# Designing a minibinder for minor tail protein U

The target is minor tail protein U from Pasteurellaceae, possibly one domain of it: MLIHNKIRQEVINFLSGEIEEVTYFHNGLPKILNLDDELPMIAVYLNGAEGQPVTIGNIEWEADLVILTYLPFHQGEAVLDELNEKINQAILFHDFDNFSLTADFNQSYDYEYDTENNAWVSSALTYRVRYQFQTLNHKENANV

Starting binder: SLSEERVNSLFEIVMFIAEQYFEASDEEGEAVFRATLEDNSDEIQELLDWLEENGKEKSAIYKIAEKLLEAQ

Co-folded model of the target and the binder:
Amino acid sequence: MLIHNKIRQEVINFLSGEIEEVTYFHNGLPKILNLDDELPMIAVYLNGAEGQPVTIGNIEWEADLVILTYLPFHQGEAVLDELNEKINQAILFHDFDNFSLTADFNQSYDYEYDTENNAWVSSALTYRVRYQFQTLNHKENANV
Amino acid sequence: SLSEERVNSLFEIVMFIAEQYFEASDEEGEAVFRATLEDNSDEIQELLDWLEENGKEKSAIYKIAEKLLEAQ
């Protein structure tokens, strides 16, 4: 869905301006191969999108917005935690144009380690988001 | 109006209370939440007022703070 690309790109554009510690930003799930050449990295993806009709020609979607952060393995969890606190505060304070976070404060924070090569350590910060996809969208909806 | 340091402090207070609200599962948890909310309702309102002043009414933190005050 084109709206998913808009959402991921909006989050990347915002975080690239807020999180100066990160050099690389990936739109979608990164290829795990050769990650060590592109660290530190933030990747943004959407998962589990489900839609319900709310008005004629307008579907409300809910999905998981996932912020993946990859750091060199030797930096460890403490550096990840500090960085994700900064990311979380930035996201929670920002008015996004293409989506909104839900008010039920359902977020999760998970670690993953490169057990094969010990090249990276990562975190997944997950938010529940809502957005609308307008199957009949045209200039009239843009003015509302 | 508010310093960055004050806004960060208010954010931490609101997130602490929100965690108690969503994790309360028994009478003791509910009592702790209610006491903490009562003690800090002015701080929650202070953050809401700042967010409105700065055009952040669509933000997640605004919705969380609003939900906490409605639970009062």
């Amino acid at each position: 869905m084109l709206i998913h690309n808009k959402i991921r790109q909006e989050v990347i554009n915002f975080l690239s301006g807020e999180i100066e510690e990160v050099t690389y930003f990936h739109n979608g799930l990164p290829k795990i191969l050769n990650l060590d050449d592109e660290l530190p990295m933030i990747a943004v993806y959407l998962n589990g999108a489900e839609g319900q009709p709310v008005t004629i020609g307008n579907i409300e979607w809910e999905a998981d917005l996932v912020i993946l952060t990859y750091l060199p393995f030797h930096q460890g969890e403490a550096v990840l935690d500090e960085l994700n606190e900064k990311i979380n505060q930035a996201i929670l304070f920002h008015d996004f144009d293409n989506f909104s976070l839900t008010a039920d404060f359902n977020q999760s924070y998970d670690y993953e380690y490169d057990t094969e090569n010990n090249a990276w350590v990562s975190s997944a910060l997950t938010y529940r988001v809502r957005y609308q996809f307008q199957t009949l969208n045209h200039k009239e909806n843009a003015n509302v | 109006s508010l310093s960055e340091e004050r806004v960060n402090s208010l954010f931490e207070i609101v997130m602490f209370i929100a965690e108690q609200y969503f994790e309360a599962s028994d009478e003791e948890g509910e009592a702790v939440f209610r006491a903490t909310l009562e003690d800090n309702s002015d701080e929650i309102q202070e953050l809401l007022d700042w967010l409105e002043e700065n055009g952040k009414e669509k933000s997640a933190i605004y919705k969380i703070a609003e939900k906490l005050l409605e639970a009062q």

All structures and binding effects here are predicted by computation, and none is measured in a laboratory.

## Around the target's L92 and F93

Q: At the start of binder helix 3, A60 touches the target's L92 and L101 and forms a backbone hydrogen bond with L92. Nearby I64 rests on the target's F105. What does A60→S + I64→V do?

A: Computed binding falls sharply, and no reliable complex emerges. Serine brings a hydroxyl into a nonpolar spot and valine shortens the reach toward F105, so either could be responsible.

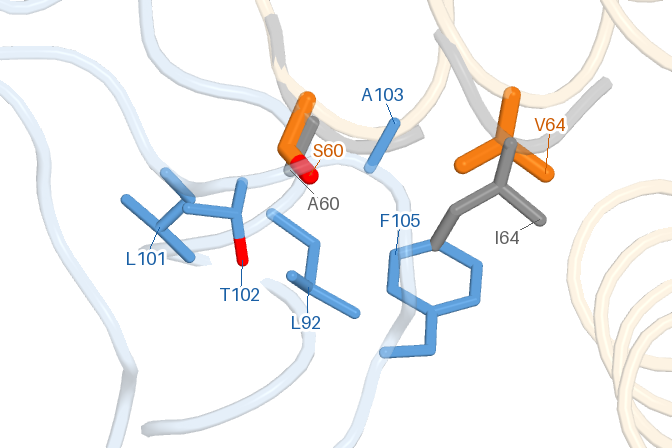
A60→S + I64→V near the target's L92, L101 and F105, with old side chains gray, new ones orange and target residues blue. Only one of the repeated predictions is pictured each time, with dashes for its possible hydrogen bonds; the text follows the consensus of the predictions, so the two can differ.

Q: Binder F11, in helix 1, lies against the target's Q89, L92 and F93. How does F11→N fare?

A: It scores far below the starting design, with no trustworthy placement. Small, polar asparagine probably cannot replace the broad surface of the ring.

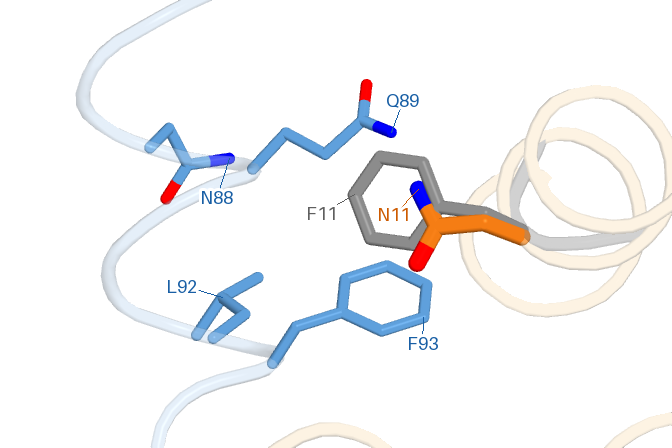
F11→N, overlaid on the earlier pose, by the target's N88, Q89, L92 and F93.

Q: Binder loop residue S59 touches the target's F93 and hydrogen-bonds to D95 through the backbone. What follows from S59→T?

A: Computed binding goes up, and this becomes the working design. T59 nestles against the target's F93, H94 and D95, although the backbone bonds from binder positions 58 and 59 to D95 disappear. The added methyl group seems to improve the fit enough to compensate.

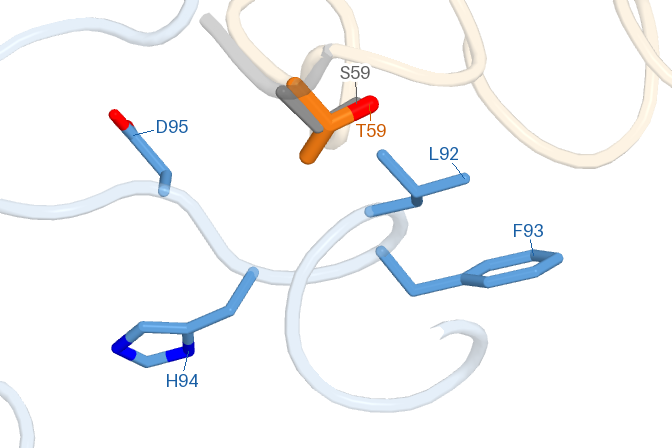
S59→T beside the target's F93, H94 and D95.

## Along binder helices 1 and 2

Q: Binder F22 (helix 1) meets the target's F105, L47 (helix 2) meets F93, and K58 (loop) meets D95. What about F22→H + L47→I + K58→L?

A: The calculation strongly disfavors the trio and cannot place it with confidence. A more polar ring, a helix residue branched near the backbone and the loss of a positive charge beside aspartate are all possible causes.

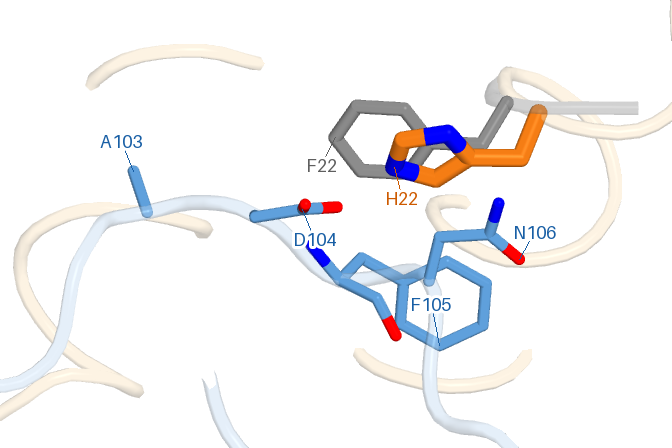
F22→H, overlaid on the earlier pose, near the target's D104, F105 and N106.

Q: Binder S41, in helix 2, has no lasting contact with the target. Does S41→V matter?

A: Computed binding is essentially unchanged, so the working design keeps serine. Valine makes no lasting contact either, which likely explains the indifference.

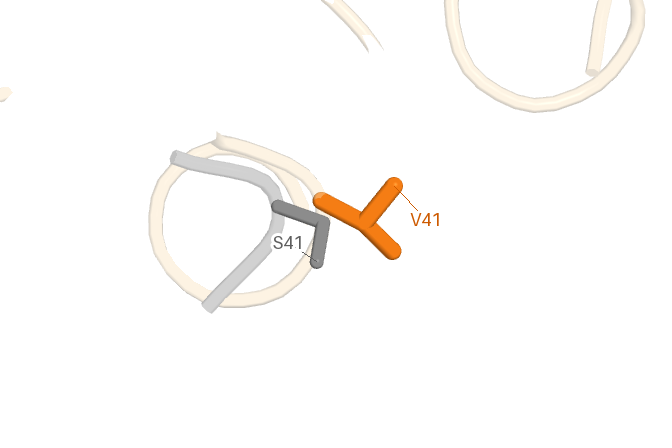
S41→V, with no target residue close enough to draw.

Q: In binder helix 1, F11 covers the target's Q89, L92 and F93, while E19 touches F105. What happens with F11→A + E19→I?

A: By the model, this variant is much less likely to bind. A11 reaches only F93, and I19 has no stable partner. Binder N8 loses its hydrogen bond to Q89, and binder L47 and W50 leave F93. Removing the ring may loosen the whole patch, though E19→I could contribute.

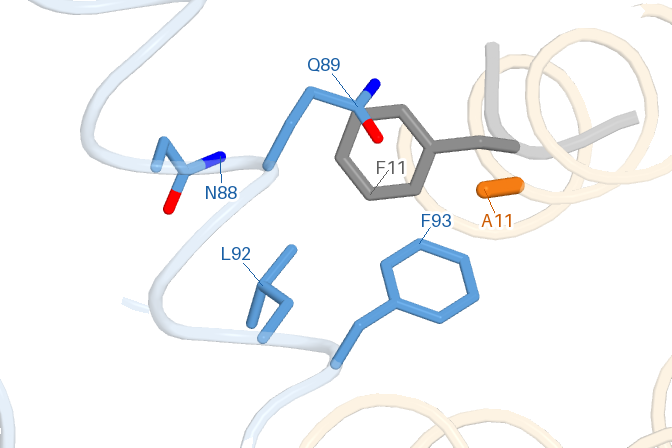
F11→A facing the target's Q89, L92 and F93.

Q: Binder N8, in helix 1, hydrogen-bonds to the target's Q89. How does N8→D compare?

A: Computed binding drops steeply, leaving no dependable pose. Aspartate has nearly the same shape but is charged and lacks the amide's hydrogen-bond donor. That suggests this spot needs the donor, tolerates negative charge poorly, or both.

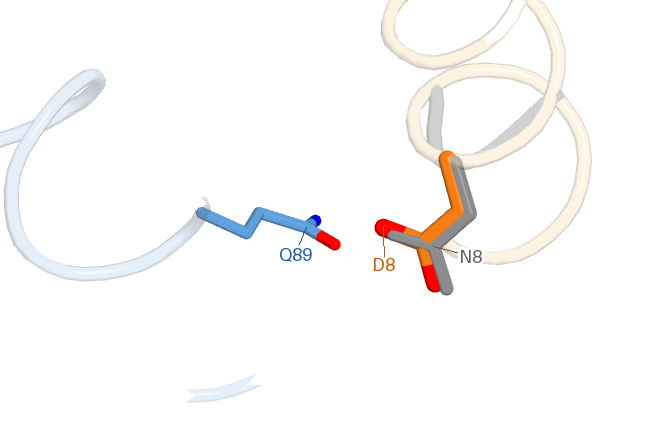
N8→D, overlaid on the earlier pose, next to the target's Q89.

Q: Binder F22 sits on the target's F105, and binder L47 on F93. What is the effect of F22→V + L47→P?

A: The pair scores below the working design. V22 still touches F105, but P47 loses F93. Contacts shift elsewhere too: binder L10 gains F93 and F11 gains E85 and N88, while binder M15 leaves L92 and W50 leaves F93. Proline may distort helix 2, but its effect cannot be separated from valine's.

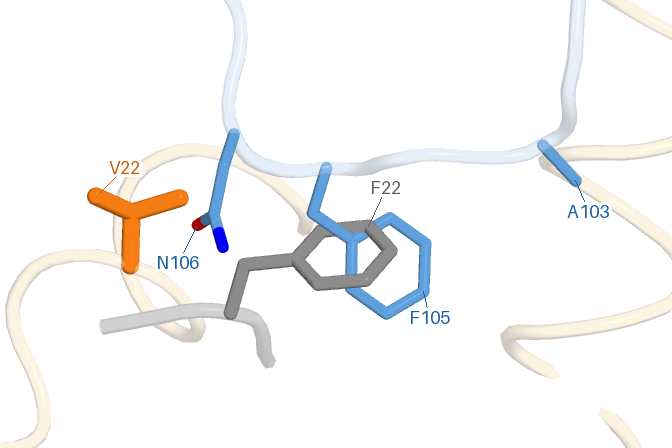
F22→V near the target's A103, F105 and N106.

## Helix 3 and the loop before it

Q: In binder helix 3, I61 lies against the target's L92 and F93, with a backbone hydrogen bond to L92. Binder K63 bonds to the target's L101 backbone and touches A103. What does I61→V + K63→D bring?

A: Computed binding goes down. V61 keeps the same partners, whereas D63 retains only A103. Binder F22 picks up the target's D104, and binder L47 loses F93. Aspartate cannot donate lysine's hydrogen bond, a plausible cost, although the smaller valine may matter too.

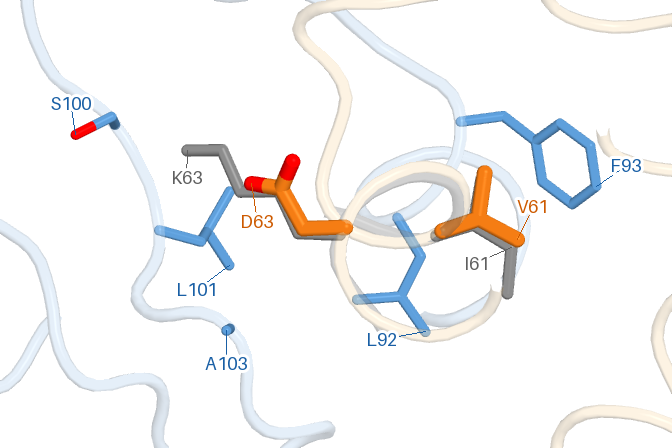
I61→V + K63→D with the target's L92, F93, L101 and A103.

Q: Binder F11 contacts the target's Q89, L92 and F93, F22 contacts F105, and K58 contacts D95. How is F11→E + F22→W + K58→L received?

A: It scores far below the working design and finds no convincing pose. Putting a charge against L92 and F93 is a likely problem, consistent with the earlier losses at binder position 11, but the other mutations may share the blame.

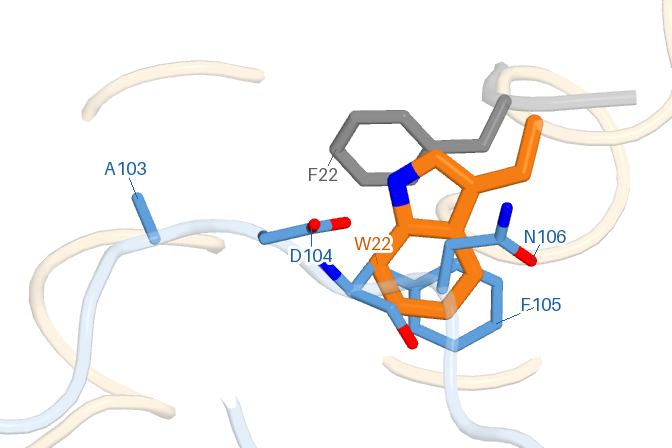
F22→W, overlaid on the earlier pose, near the target's D104, F105 and N106.

Q: Binder K58 leans on the target's D95, and K67, in helix 3, only grazes A103. What comes of K58→M + K67→I?

A: The calculation disfavors this pair. Both new residues keep the old contacts, but binder K63 loses its hydrogen bond to the target's L101 backbone. That loss, or the removal of positive charge near D95, could explain the decline.

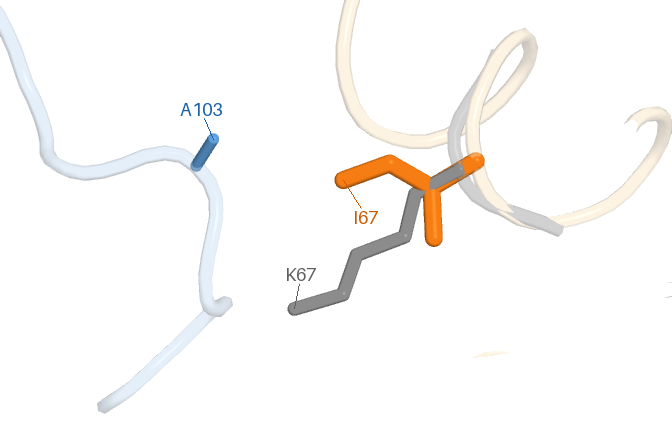
K67→I beside the target's A103.

## Helix 1, from the target's N88 to F105

Q: Binder V7 touches the target's F93, and binder F11 spans Q89, L92 and F93. Where does V7→I + F11→Y land?

A: It scores above the working design and takes its place. I7 stays on F93. Y11 gives up L92, keeps Q89 and F93, and adds a hydrogen bond to the target's N88. The new hydroxyl and the larger isoleucine could each help.

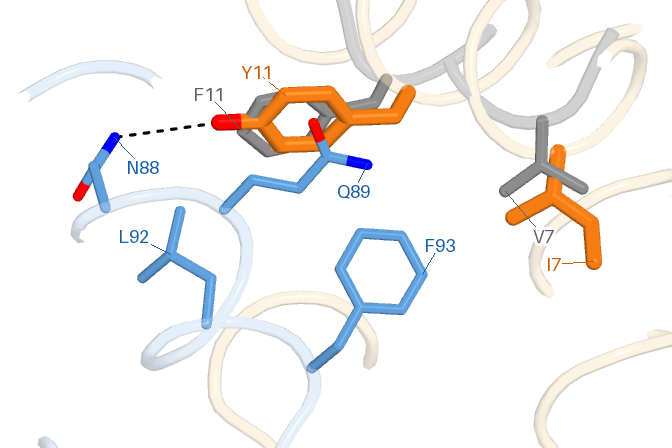
V7→I + F11→Y with the target's N88, Q89, L92 and F93.

Q: Binder Y11 bonds to the target's N88 and lies on Q89 and F93, while binder K67 brushes A103 and D104. What does Y11→L + K67→V do?

A: The model finds binding much less likely and settles on no reliable arrangement. Leucine lacks both ring and hydroxyl, so being hydrophobic may not be enough here. K67→V may also play a part.

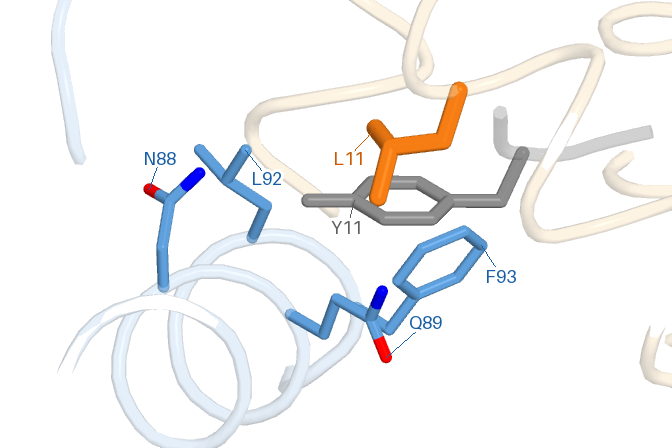
Y11→L by the target's N88, Q89, L92 and F93.

Q: Binder Y11 bonds to the target's N88, A18 touches F105, and T59 meets F93, H94 and D95. How does Y11→F + A18→Y + T59→S perform?

A: Computed binding falls a long way. F11 regains L92 but loses the N88 bond, and S59 loses H94 while restoring its backbone bond to D95. Y18 touches F105 and bonds to the target's A103 backbone. Undoing parts of both earlier gains may outweigh that new bond, or Y18 may itself fit poorly.

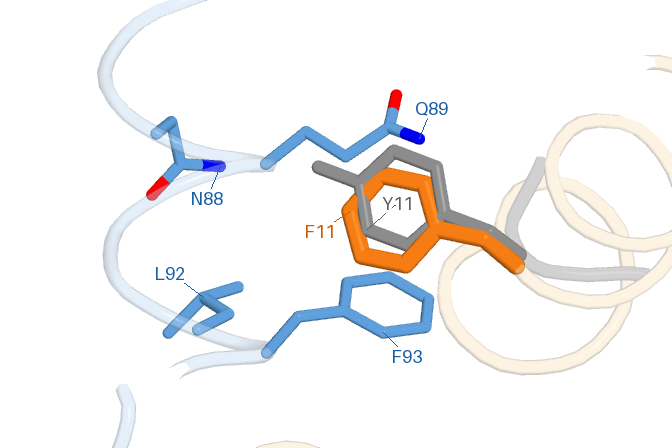
Y11→F facing the target's N88, Q89, L92 and F93.

Q: Binder A18 rests on the target's F105, T59 on F93, H94 and D95, and K67 skims A103 and D104. What about A18→F + T59→S + K67→A?

A: This set is heavily disfavored by the calculation. F18 hardly reaches F105, and binder F22 loses it. S59 again trades H94 for the D95 backbone bond, and A67 has no lasting contact. A ring at position 18 may crowd the site, but both variants carrying one also lack T59.

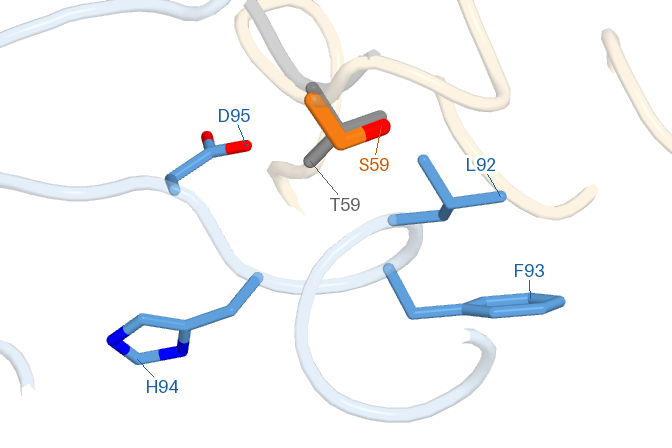
T59→S beside the target's F93, H94 and D95.

Q: Binder F16 has no stable target contact, F22 lies on the target's F105, and loop residue K56 just brushes F93. What results from F16→E + F22→Q + K56→M?

A: Computed binding rises, and all three mutations join the working design. Q22 hydrogen-bonds to the F105 backbone and touches both F105 and N106. M56 settles onto F93, while E16 stays out of contact. The new polar bond and the added nonpolar packing are both plausible contributors, though neither is tested alone.

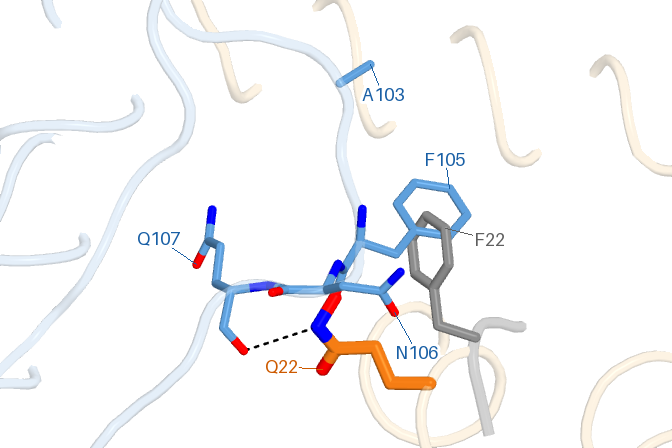
F22→Q with the target's A103, F105, N106 and Q107.

## The whole interface

The best design carries V7→I + F11→Y + F16→E + F22→Q + K56→M + S59→T. Its predicted binding is far above the start's, and its interface is modelled with confidence.

Final binder: SLSEERINSLYEIVMEIAEQYQEASDEEGEAVFRATLEDNSDEIQELLDWLEENGMEKTAIYKIAEKLLEAQ

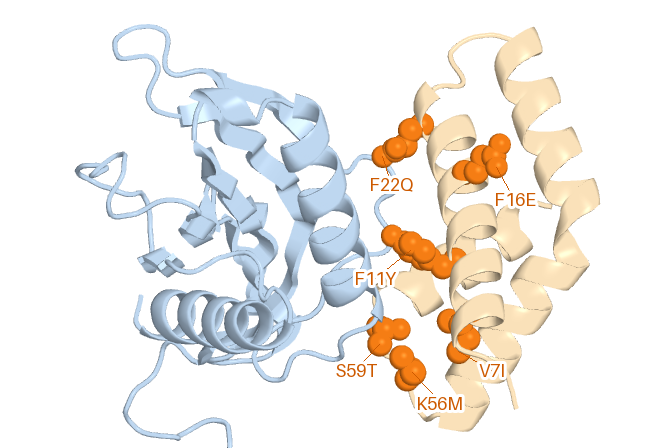
The final complex, with the target pale blue, the binder pale orange and side chains that differ from the start as orange spheres.

The predictions favor nonpolar cover for the target's L92 and F93, supplied by binder I7, M15, L51, M56, A60, I61 and I64. The backbones of A60 and I61 also hydrogen-bond to L92. Binder position 11 does best with an aromatic ring, in the best design a tyrosine that reaches the target's N88. Asparagine is preferred over aspartate at binder position 8, facing Q89, and threonine over serine at 59, against F93, H94 and D95.

Around the target's F105, the favored design packs binder Y21, I64 and L68. It adds hydrogen-bond donors for the target's backbone: Q22 to F105, K63 to L101 and K67 to A103.

The clearest things to avoid, by these predictions, are N11 and D8 in the binder. Other nonaromatic residues at 11, rings at 18, proline at 47, the S60 and V64 pair, and replacing the lysines at 58, 63 or 67 are also disfavored, but only in combinations, so their individual costs remain uncertain.